User: How can a binder grip a site that mixes greasy side chains, exposed loop backbone and charges of both signs? The target is a YopX protein domain-containing protein from Campylobacter concisus, and the binder is an 84-residue miniprotein.

Target: MTTQEKIDIIKFYDEGREIEIRCKDSDNAWSKYDNNLCGDFDFRAFEYRINPRKFKVGDVVISKKLEGKILYQHAIETIDDIRIDFYIVNAGSRLPFESEDKFIKINEVLWYFESLGQDGYWKKTNIRMSFLEAKKEFESDESVLRYEPIYAMGFRLKEQQ

Starting binder: GEEPQVKALTVFAYEDDEGRERYVLVEVFVPERQRRYAAENLIEQLAQAKRDGADPEELDELYELAEEILTPDELRALRRAVAR

Predicted structure:
């Protein structure tokens, strides 16, 4: 870790951000750092990190409860900033960290897609796919002029295995 | 050029102050090209609300609103989808 990275960890802890600690060179899970319980920072013996938030700046997120529904105008949120207790999303609105588990990145859900061919016809995909899968399928196909998700069909969450 | 938009409806479920699940239709706008997909989606959502045990009087109100925007063929599909 650089000196600046160490300074940032200490500063974030002082500002009230949750910090995690782990022994260096271990497979141990990260645990919550609390100065009263863990002692002073010791960067020689331990690794430290800010408790990672579910989302990062630039992520585009949607509410899981909208699965299968047509998205209304403000249903799609871009993470613009991360503060102490909340994200800042579109137009300066606040998304509390306590709500983050109700949301998912738009690229982690499955959509039907339409593609416009050079023949001038739009075709719908037979199955839902992620943005990454659609990119691989359509951007390698010179006959496809453009493709887009069919928001009107709604998304599905990926099934667990 | 800009793609023309048309009005469509989608189901929104929420919990009221007494902890009961309630259903309303929300107006949304979709490209005209995608209107039929929005109609198909609405039909599926109403059928699902019925399977989930939504109050029959509440569902009847939603069906009345849906009838204002669905074509005759789509209304027949709705009736099939919610049939007992």
């Amino acid at each position: 870790m650089t000196t600046q990275e160490k300074i940032d960890i200490i500063k974030f802890y002082d500002e009230g951000r949750e910090i995690e600690i782990r022994c260096k060179d271990s497979d141990n899970a990260w645990s919550k750092y609390d100065n009263n319980l863990c002692g002073d920072f010791d960067f020689r013996a331990f690794e430290y990190r800010i408790n990672p938030r579910k989302f990062k700046v630039g992520d585009v997120v949607i509410s899981k409860k909208l699965e299968g529904k047509i998205l209304y105008q403000h249903a799609i949120e871009t993470i613009d900033d991360i503060r102490i207790d909340f994200y800042i999303v579109n137009a300066g609105s606040r998304l509390p960290f306590e709500s983050e588990d109700k949301f998912i990145k738009i690229n982690e859900v499955l959509w039907y897609f339409e593609s416009l061919g050079q023949d001038g016809y739009w075709k719908k995909t037979n199955i839902r796919m992620s943005f990454l899968e659609a990119k691989k399928e359509f951007e390698s196909d010179e006959s496809v002029l453009r493709y887009e998700p069919i928001y009107a069909m709604g998304f599905r969450l990926k099934e667990q295995q | 050029g800009e793609e023309p938009q048309v009005k469509a409806l989608t189901v929104f479920a929420y919990e009221d102050d007494e902890g009961r699940e309630r259903y309303v239709l929300v107006e949304v706008f979709v490209p005209e090209r995608q209107r039929r997909y929005a109609a198909e989606n609405l039909i599926e959502q109403l059928a699902q609300a019925k399977r989930d045990g939504a109050d029959p009087e509440e569902l009847d109100e939603l069906y009345e609103l849906a009838e204002e925007i669905l074509t005759p063929d789509e209304l027949r599909a709705l009736r099939r989808a919610v049939a007992r």

Model: It has to cover the nonpolar surface while giving polar groups partners to replace the water they lose. Every structure and outcome here is computed, so each verdict comes from a prediction and not a measurement.

At the start, T10 and V28 on the binder's strands rest against a target loop carrying I70 and Y72. The binder's first helix presents R33, Q34 and Y37 to the area around target E114, then N41 and Q45 to target G68 and K69.

User: What do the binder substitutions V26Q and Q45H do?

Model: The variant scores about level with the start and is not kept. On the first helix, H45 trades glutamine's contact with target K69 for packing and a backbone hydrogen bond at target G68. Position 26, on the second strand, has no lasting contact either way.

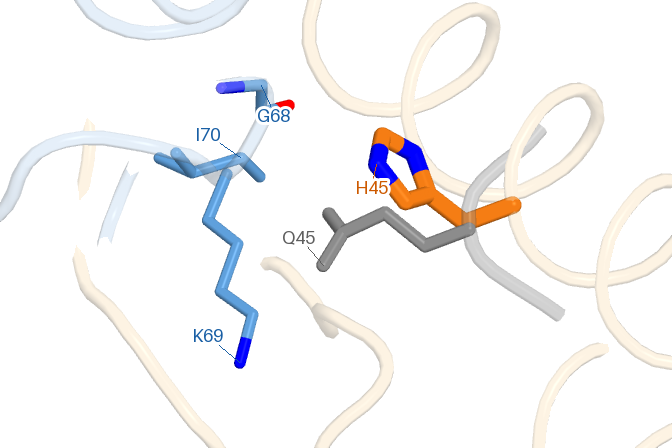
Q45H beside target G68, K69 and I70, with the old side chain gray, the new one orange and target residues blue. Dashes in these pictures mark polar contacts in a single prediction; the text goes by what most predictions agree on, which may be fewer bonds.

User: What about R33W with Q34V?

Model: This comes out far behind in the prediction, with no reliable placement of the binder. R33 forms salt bridges with target E114 and E148 and lies against W122, while Q34 hydrogen-bonds to target E114. Hydrophobic replacements probably leave those acids poorly partnered, though the blame cannot be divided.

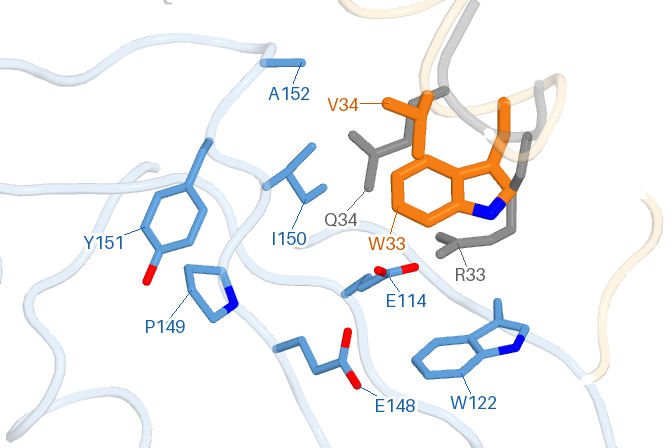
R33W and Q34V near target E114, W122, E148 and I150.

User: And N41G, on the same helix?

Model: It is predicted to diminish binding. Asparagine hydrogen-bonds to the backbone of target G68 and A152 and touches M153, whereas glycine holds no steady contact. Binder Q45 gains a bond to target G68, apparently too little to replace that bridge between two target segments.

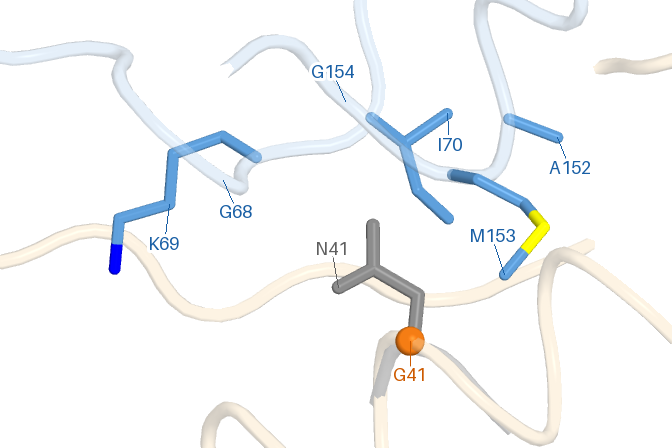
N41G near target G68, A152 and M153.

User: How do T10R and E40R fare together?

Model: Predicted affinity falls sharply, and the binder's position becomes uncertain. T10 packs against target I70 and hydrogen-bonds to its backbone, while helix residue E40 only grazes target M153. A long, charged arginine may not fit threonine's place, but either substitution could be responsible.

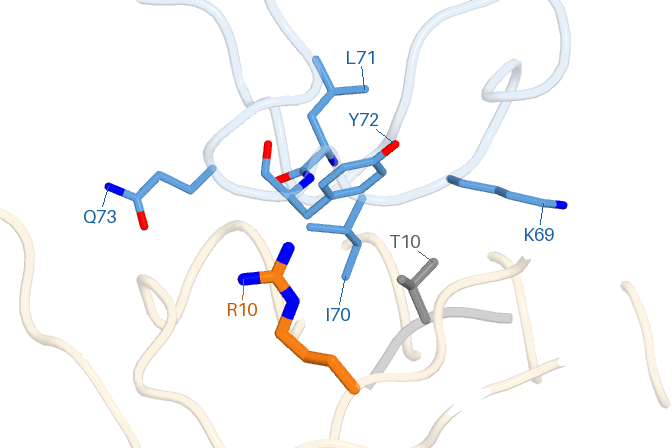
T10R overlaid on the earlier pose, near target K69, I70 and Y72.

User: What happens with A13M and R33P?

Model: The variant scores below the start. P33 loses arginine's salt bridges and its contact with target W122, and M13, on the first strand, merely brushes target K69. The missing charge is a likely cause, and proline may also disturb the helix.

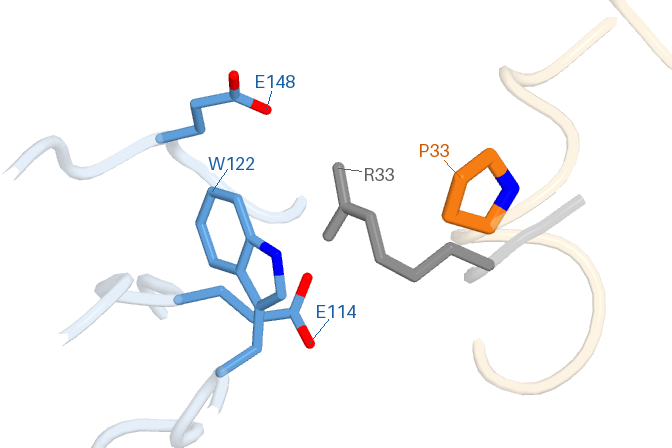
R33P near target E114, W122 and E148.

User: Does E40D change anything?

Model: It is predicted to be harmless, without earning a place. The shorter acid loses a faint contact with target M153, which suggests that contact matters little.

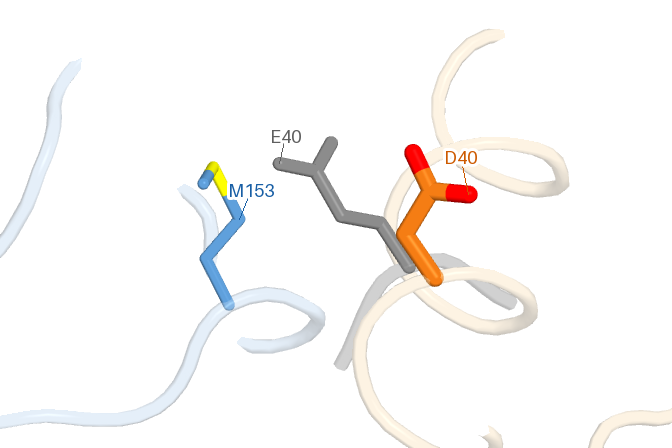
E40D beside target M153.

User: What about L9A and V28L, on the strands?

Model: The prediction is essentially unchanged, so the start remains the best design so far. L28 covers target I70 and Y72 as valine does, and position 9 skims target I70 with either side chain.

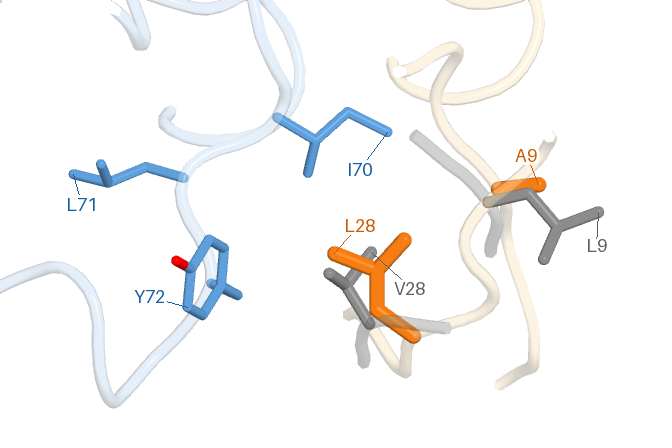
V28L and L9A near target I70, L71 and Y72.

User: And L9I, F12Q and A38L together?

Model: They are predicted to be very harmful, leaving no dependable model of the complex. Beforehand, L9 skims target I70, F12 has no steady contact, and helix residue A38 lightly touches target I70 and A152. Leucine may crowd that spot, though three simultaneous changes leave the cause open.

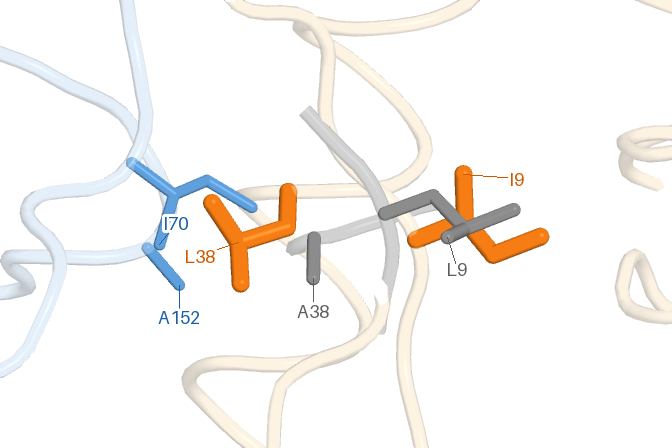
A38L and L9I overlaid on the earlier pose, near target I70 and A152.

User: What does Q34N do?

Model: It is predicted to boost binding, and this variant becomes the best design so far. Asparagine, one carbon shorter, keeps the hydrogen bond to target E114 but gives up packing against I150. Binder Y37 also loses its bond to target E114. The shorter amide may fit more comfortably, but the contacts alone do not explain the gain.

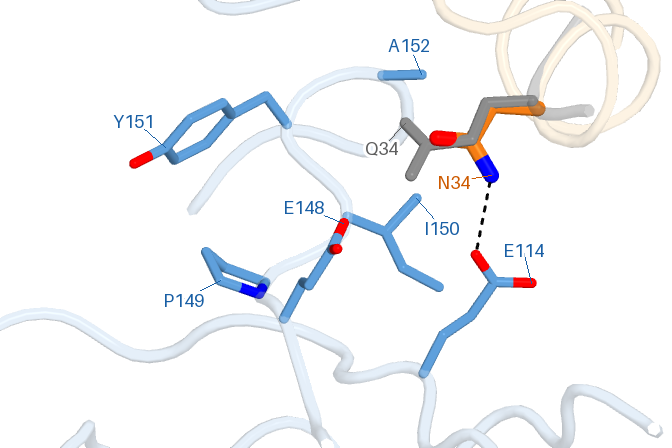
Q34N near target E114, E148 and I150.

User: With N34 in place, how does A38M do?

Model: It scores far below the best design so far, and the binder cannot be placed with confidence. Since this substitution comes alone, position 38 is clearly sensitive. The space beside target I70 and A152 probably accepts a methyl group but not a long side chain, even a flexible one.

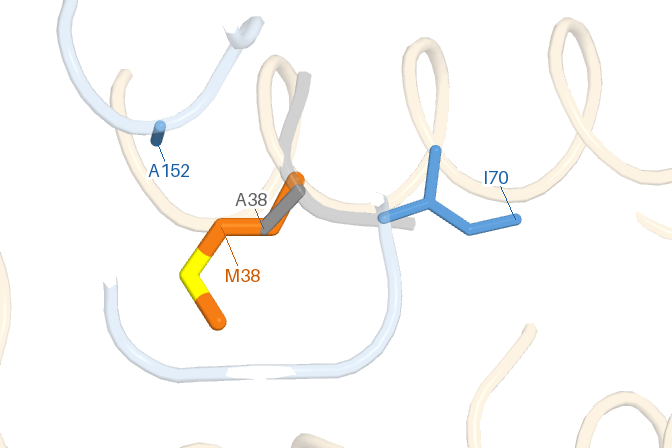
A38M beside target I70 and A152.

User: What about F12I with E27P?

Model: The pair comes out ahead in the prediction, and both are carried forward. On the first strand, I12 packs against target Y72, where phenylalanine had no steady contact. Branched isoleucine suits a strand and offers a nonpolar surface to the ring. Position 27, on the second strand, stays off the target, but proline could contribute by shaping the backbone.

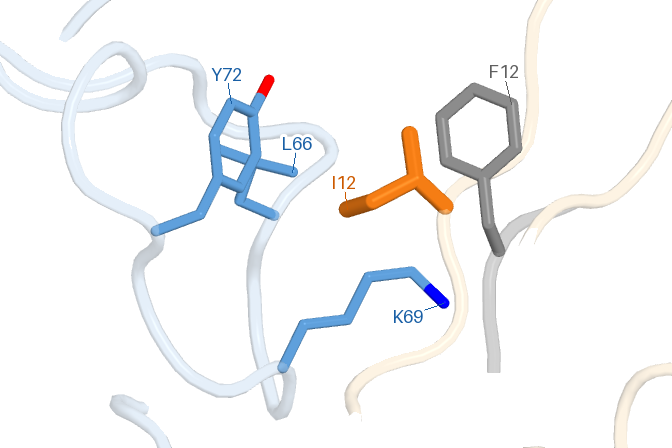
F12I near target L66, K69 and Y72.

User: And R33Q by itself?

Model: Predicted affinity falls steeply, with no trustworthy bound arrangement. Glutamine is polar but shorter and neutral, so it cannot reproduce the salt bridges to target E114 and E148. Arginine's charge and reach both seem to matter.

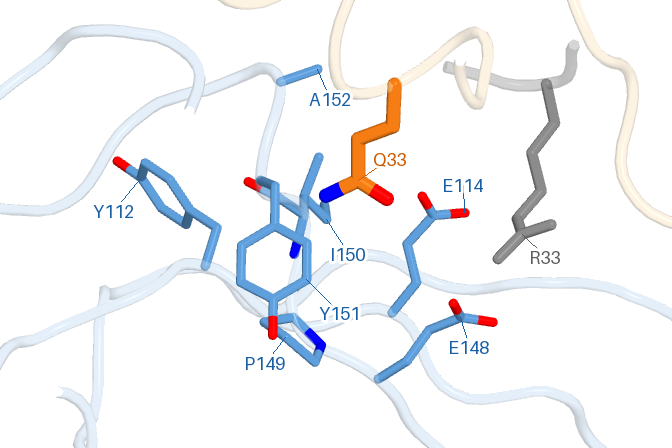
R33Q overlaid on the earlier pose, near target E114 and E148.

User: How about R33N with Y37F?

Model: This variant lands far behind in the prediction, and its placement is unresolved. Y37 lies against target K124, I150 and M153, and phenylalanine keeps the ring without the hydroxyl. Losing R33 could account for the whole drop, so this says little about Y37F.

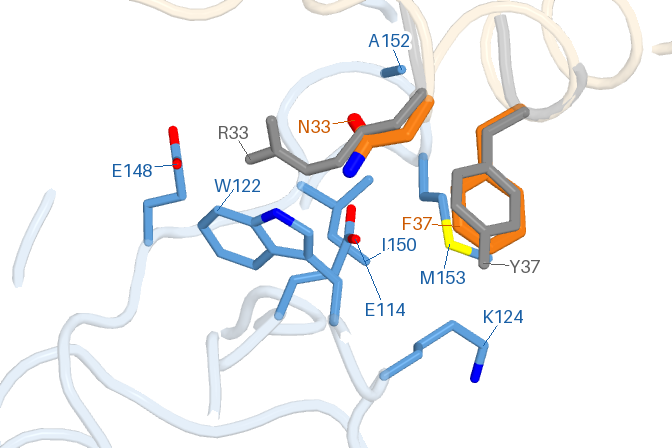
Y37F and R33N overlaid on the earlier pose, near target E114, K124, E148 and M153.

User: What do T10A, I12F and E68R do?

Model: Together they are predicted to be harmful. A10 still touches target I70 but lacks the hydroxyl that bonds to its backbone, and binder V11 loses a backbone hydrogen bond to target K69. F12 keeps contact with target Y72, while R68, on the second helix, makes none. A looser hold on the loop is plausible, though no substitution is isolated.

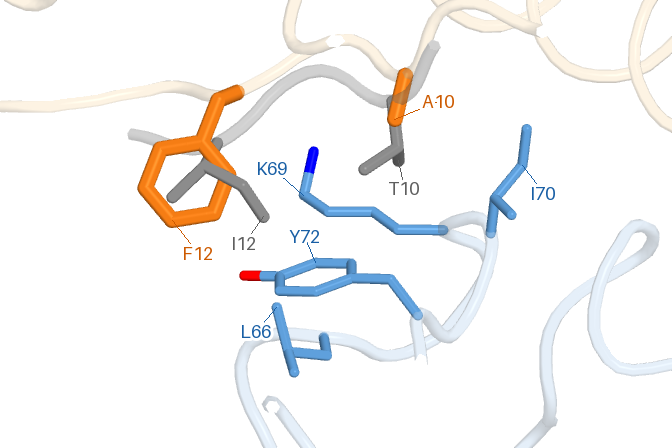
T10A and I12F near target K69, I70 and Y72.

User: And L25A, on the second strand?

Model: Predicted affinity rises, so A25 is kept. Neither leucine nor alanine makes a steady contact with the target here, and the contacts offer no explanation.

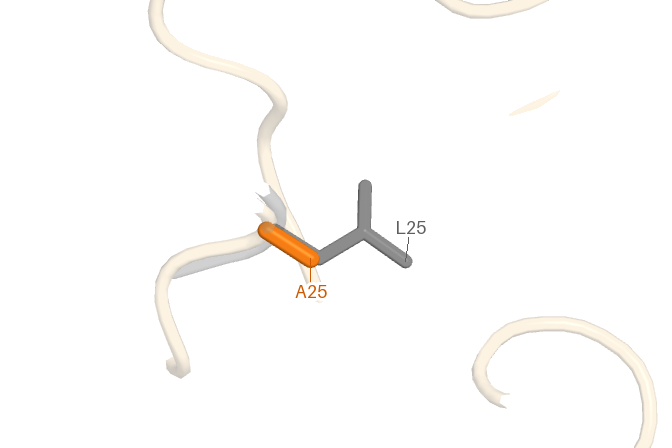
L25A, with no target residue close enough to draw.

User: What about V28A, D60R and E67R?

Model: The variant scores above the best design so far and replaces it. A28 keeps target Y72 but releases I70, while binder T10 gains contact with Y72 and loses its hydrogen bond to I70. That bond is evidently dispensable here. The arginines sit on the second helix, off the interface, but make the binder more positive, so the credit cannot go to V28A alone.

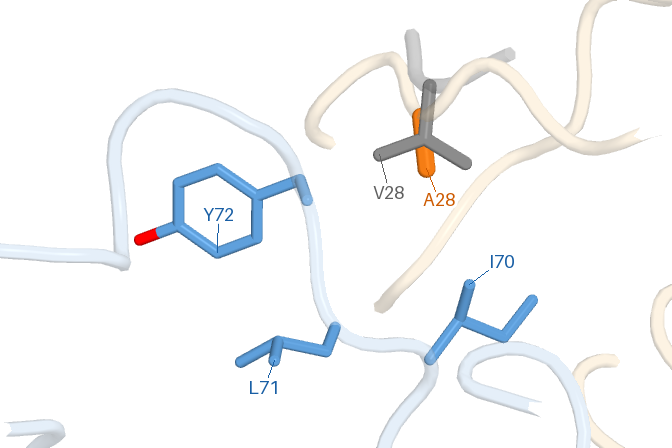
V28A near target I70, L71 and Y72.

User: How do R33Q and A38Q fare?

Model: They are predicted to diminish binding greatly, and no convincing complex emerges. The variant removes the charge that pairs with target E114 and E148 and adds bulk beside target I70 and A152, echoing the single substitutions at both positions.

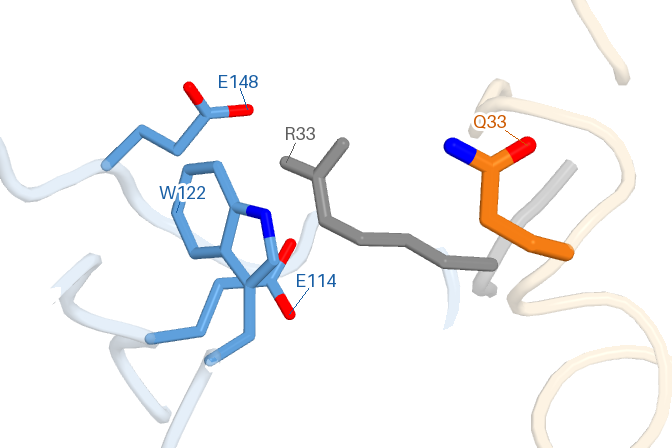
R33Q overlaid on the earlier pose, near target E114, W122 and E148.

User: And E3D with A38T?

Model: This scores far below the best design so far, and the binder shifts on the target. Loop residue E3 has a salt bridge to target R146, whereas the shorter D3 only grazes target W122. T38 still lightly touches target I70 and A152, but the binder's first strand loses contacts with target K69 and Y72, and its V11 meets target I76 and Y151 instead. Either the lost salt bridge or threonine's extra bulk could drive the shift.

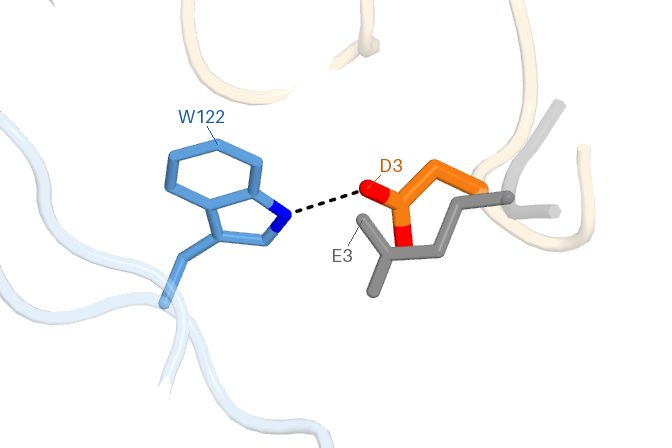
E3D near target W122, with the earlier binder overlaid on the new pose.

User: Which design is best overall, and what does this target want?

Model: The best carries F12I, L25A, E27P, V28A, Q34N, D60R and E67R. It scores far above the start, with a confidently predicted interface.

Final binder: GEEPQVKALTVIAYEDDEGRERYVAVPAFVPERNRRYAAENLIEQLAQAKRDGADPEELRELYELAREILTPDELRALRRAVAR

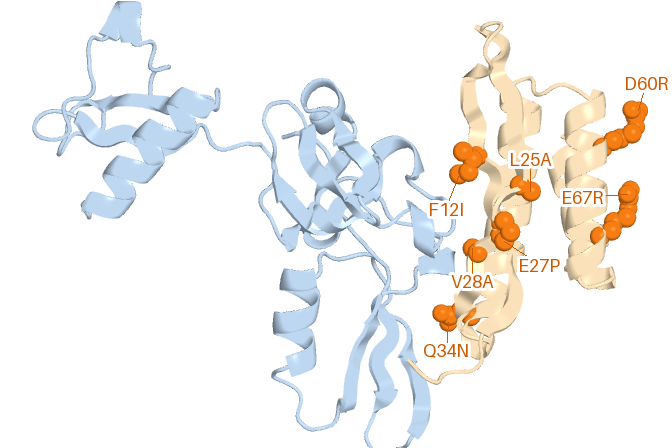
The final complex, with the target pale blue, the binder pale orange and side chains that differ from the start as orange spheres.

On the binder's first helix, the predictions favor arginine at 33 to pair with target E114 and E148, and a short amide at 34 to bond to E114. They favor asparagine at 41 to bridge the backbone of target G68 and A152, and a small alanine at 38. Y37 covers target K124, I150 and M153, though it is never varied alone.

On the strands, they favor compact side chains around target I70 and Y72: threonine at 10, isoleucine at 12, valine at 26 and alanine at 28, with the backbone of V11 bonded to target K69. These preferences, like glutamate at 3 facing target R146, rest on combined substitutions and are less certain. Binder positions 40 and 45 tolerate the changes tried. Above all, the predictions argue against removing the charge at 33, enlarging 38 or stripping the side chain from 41.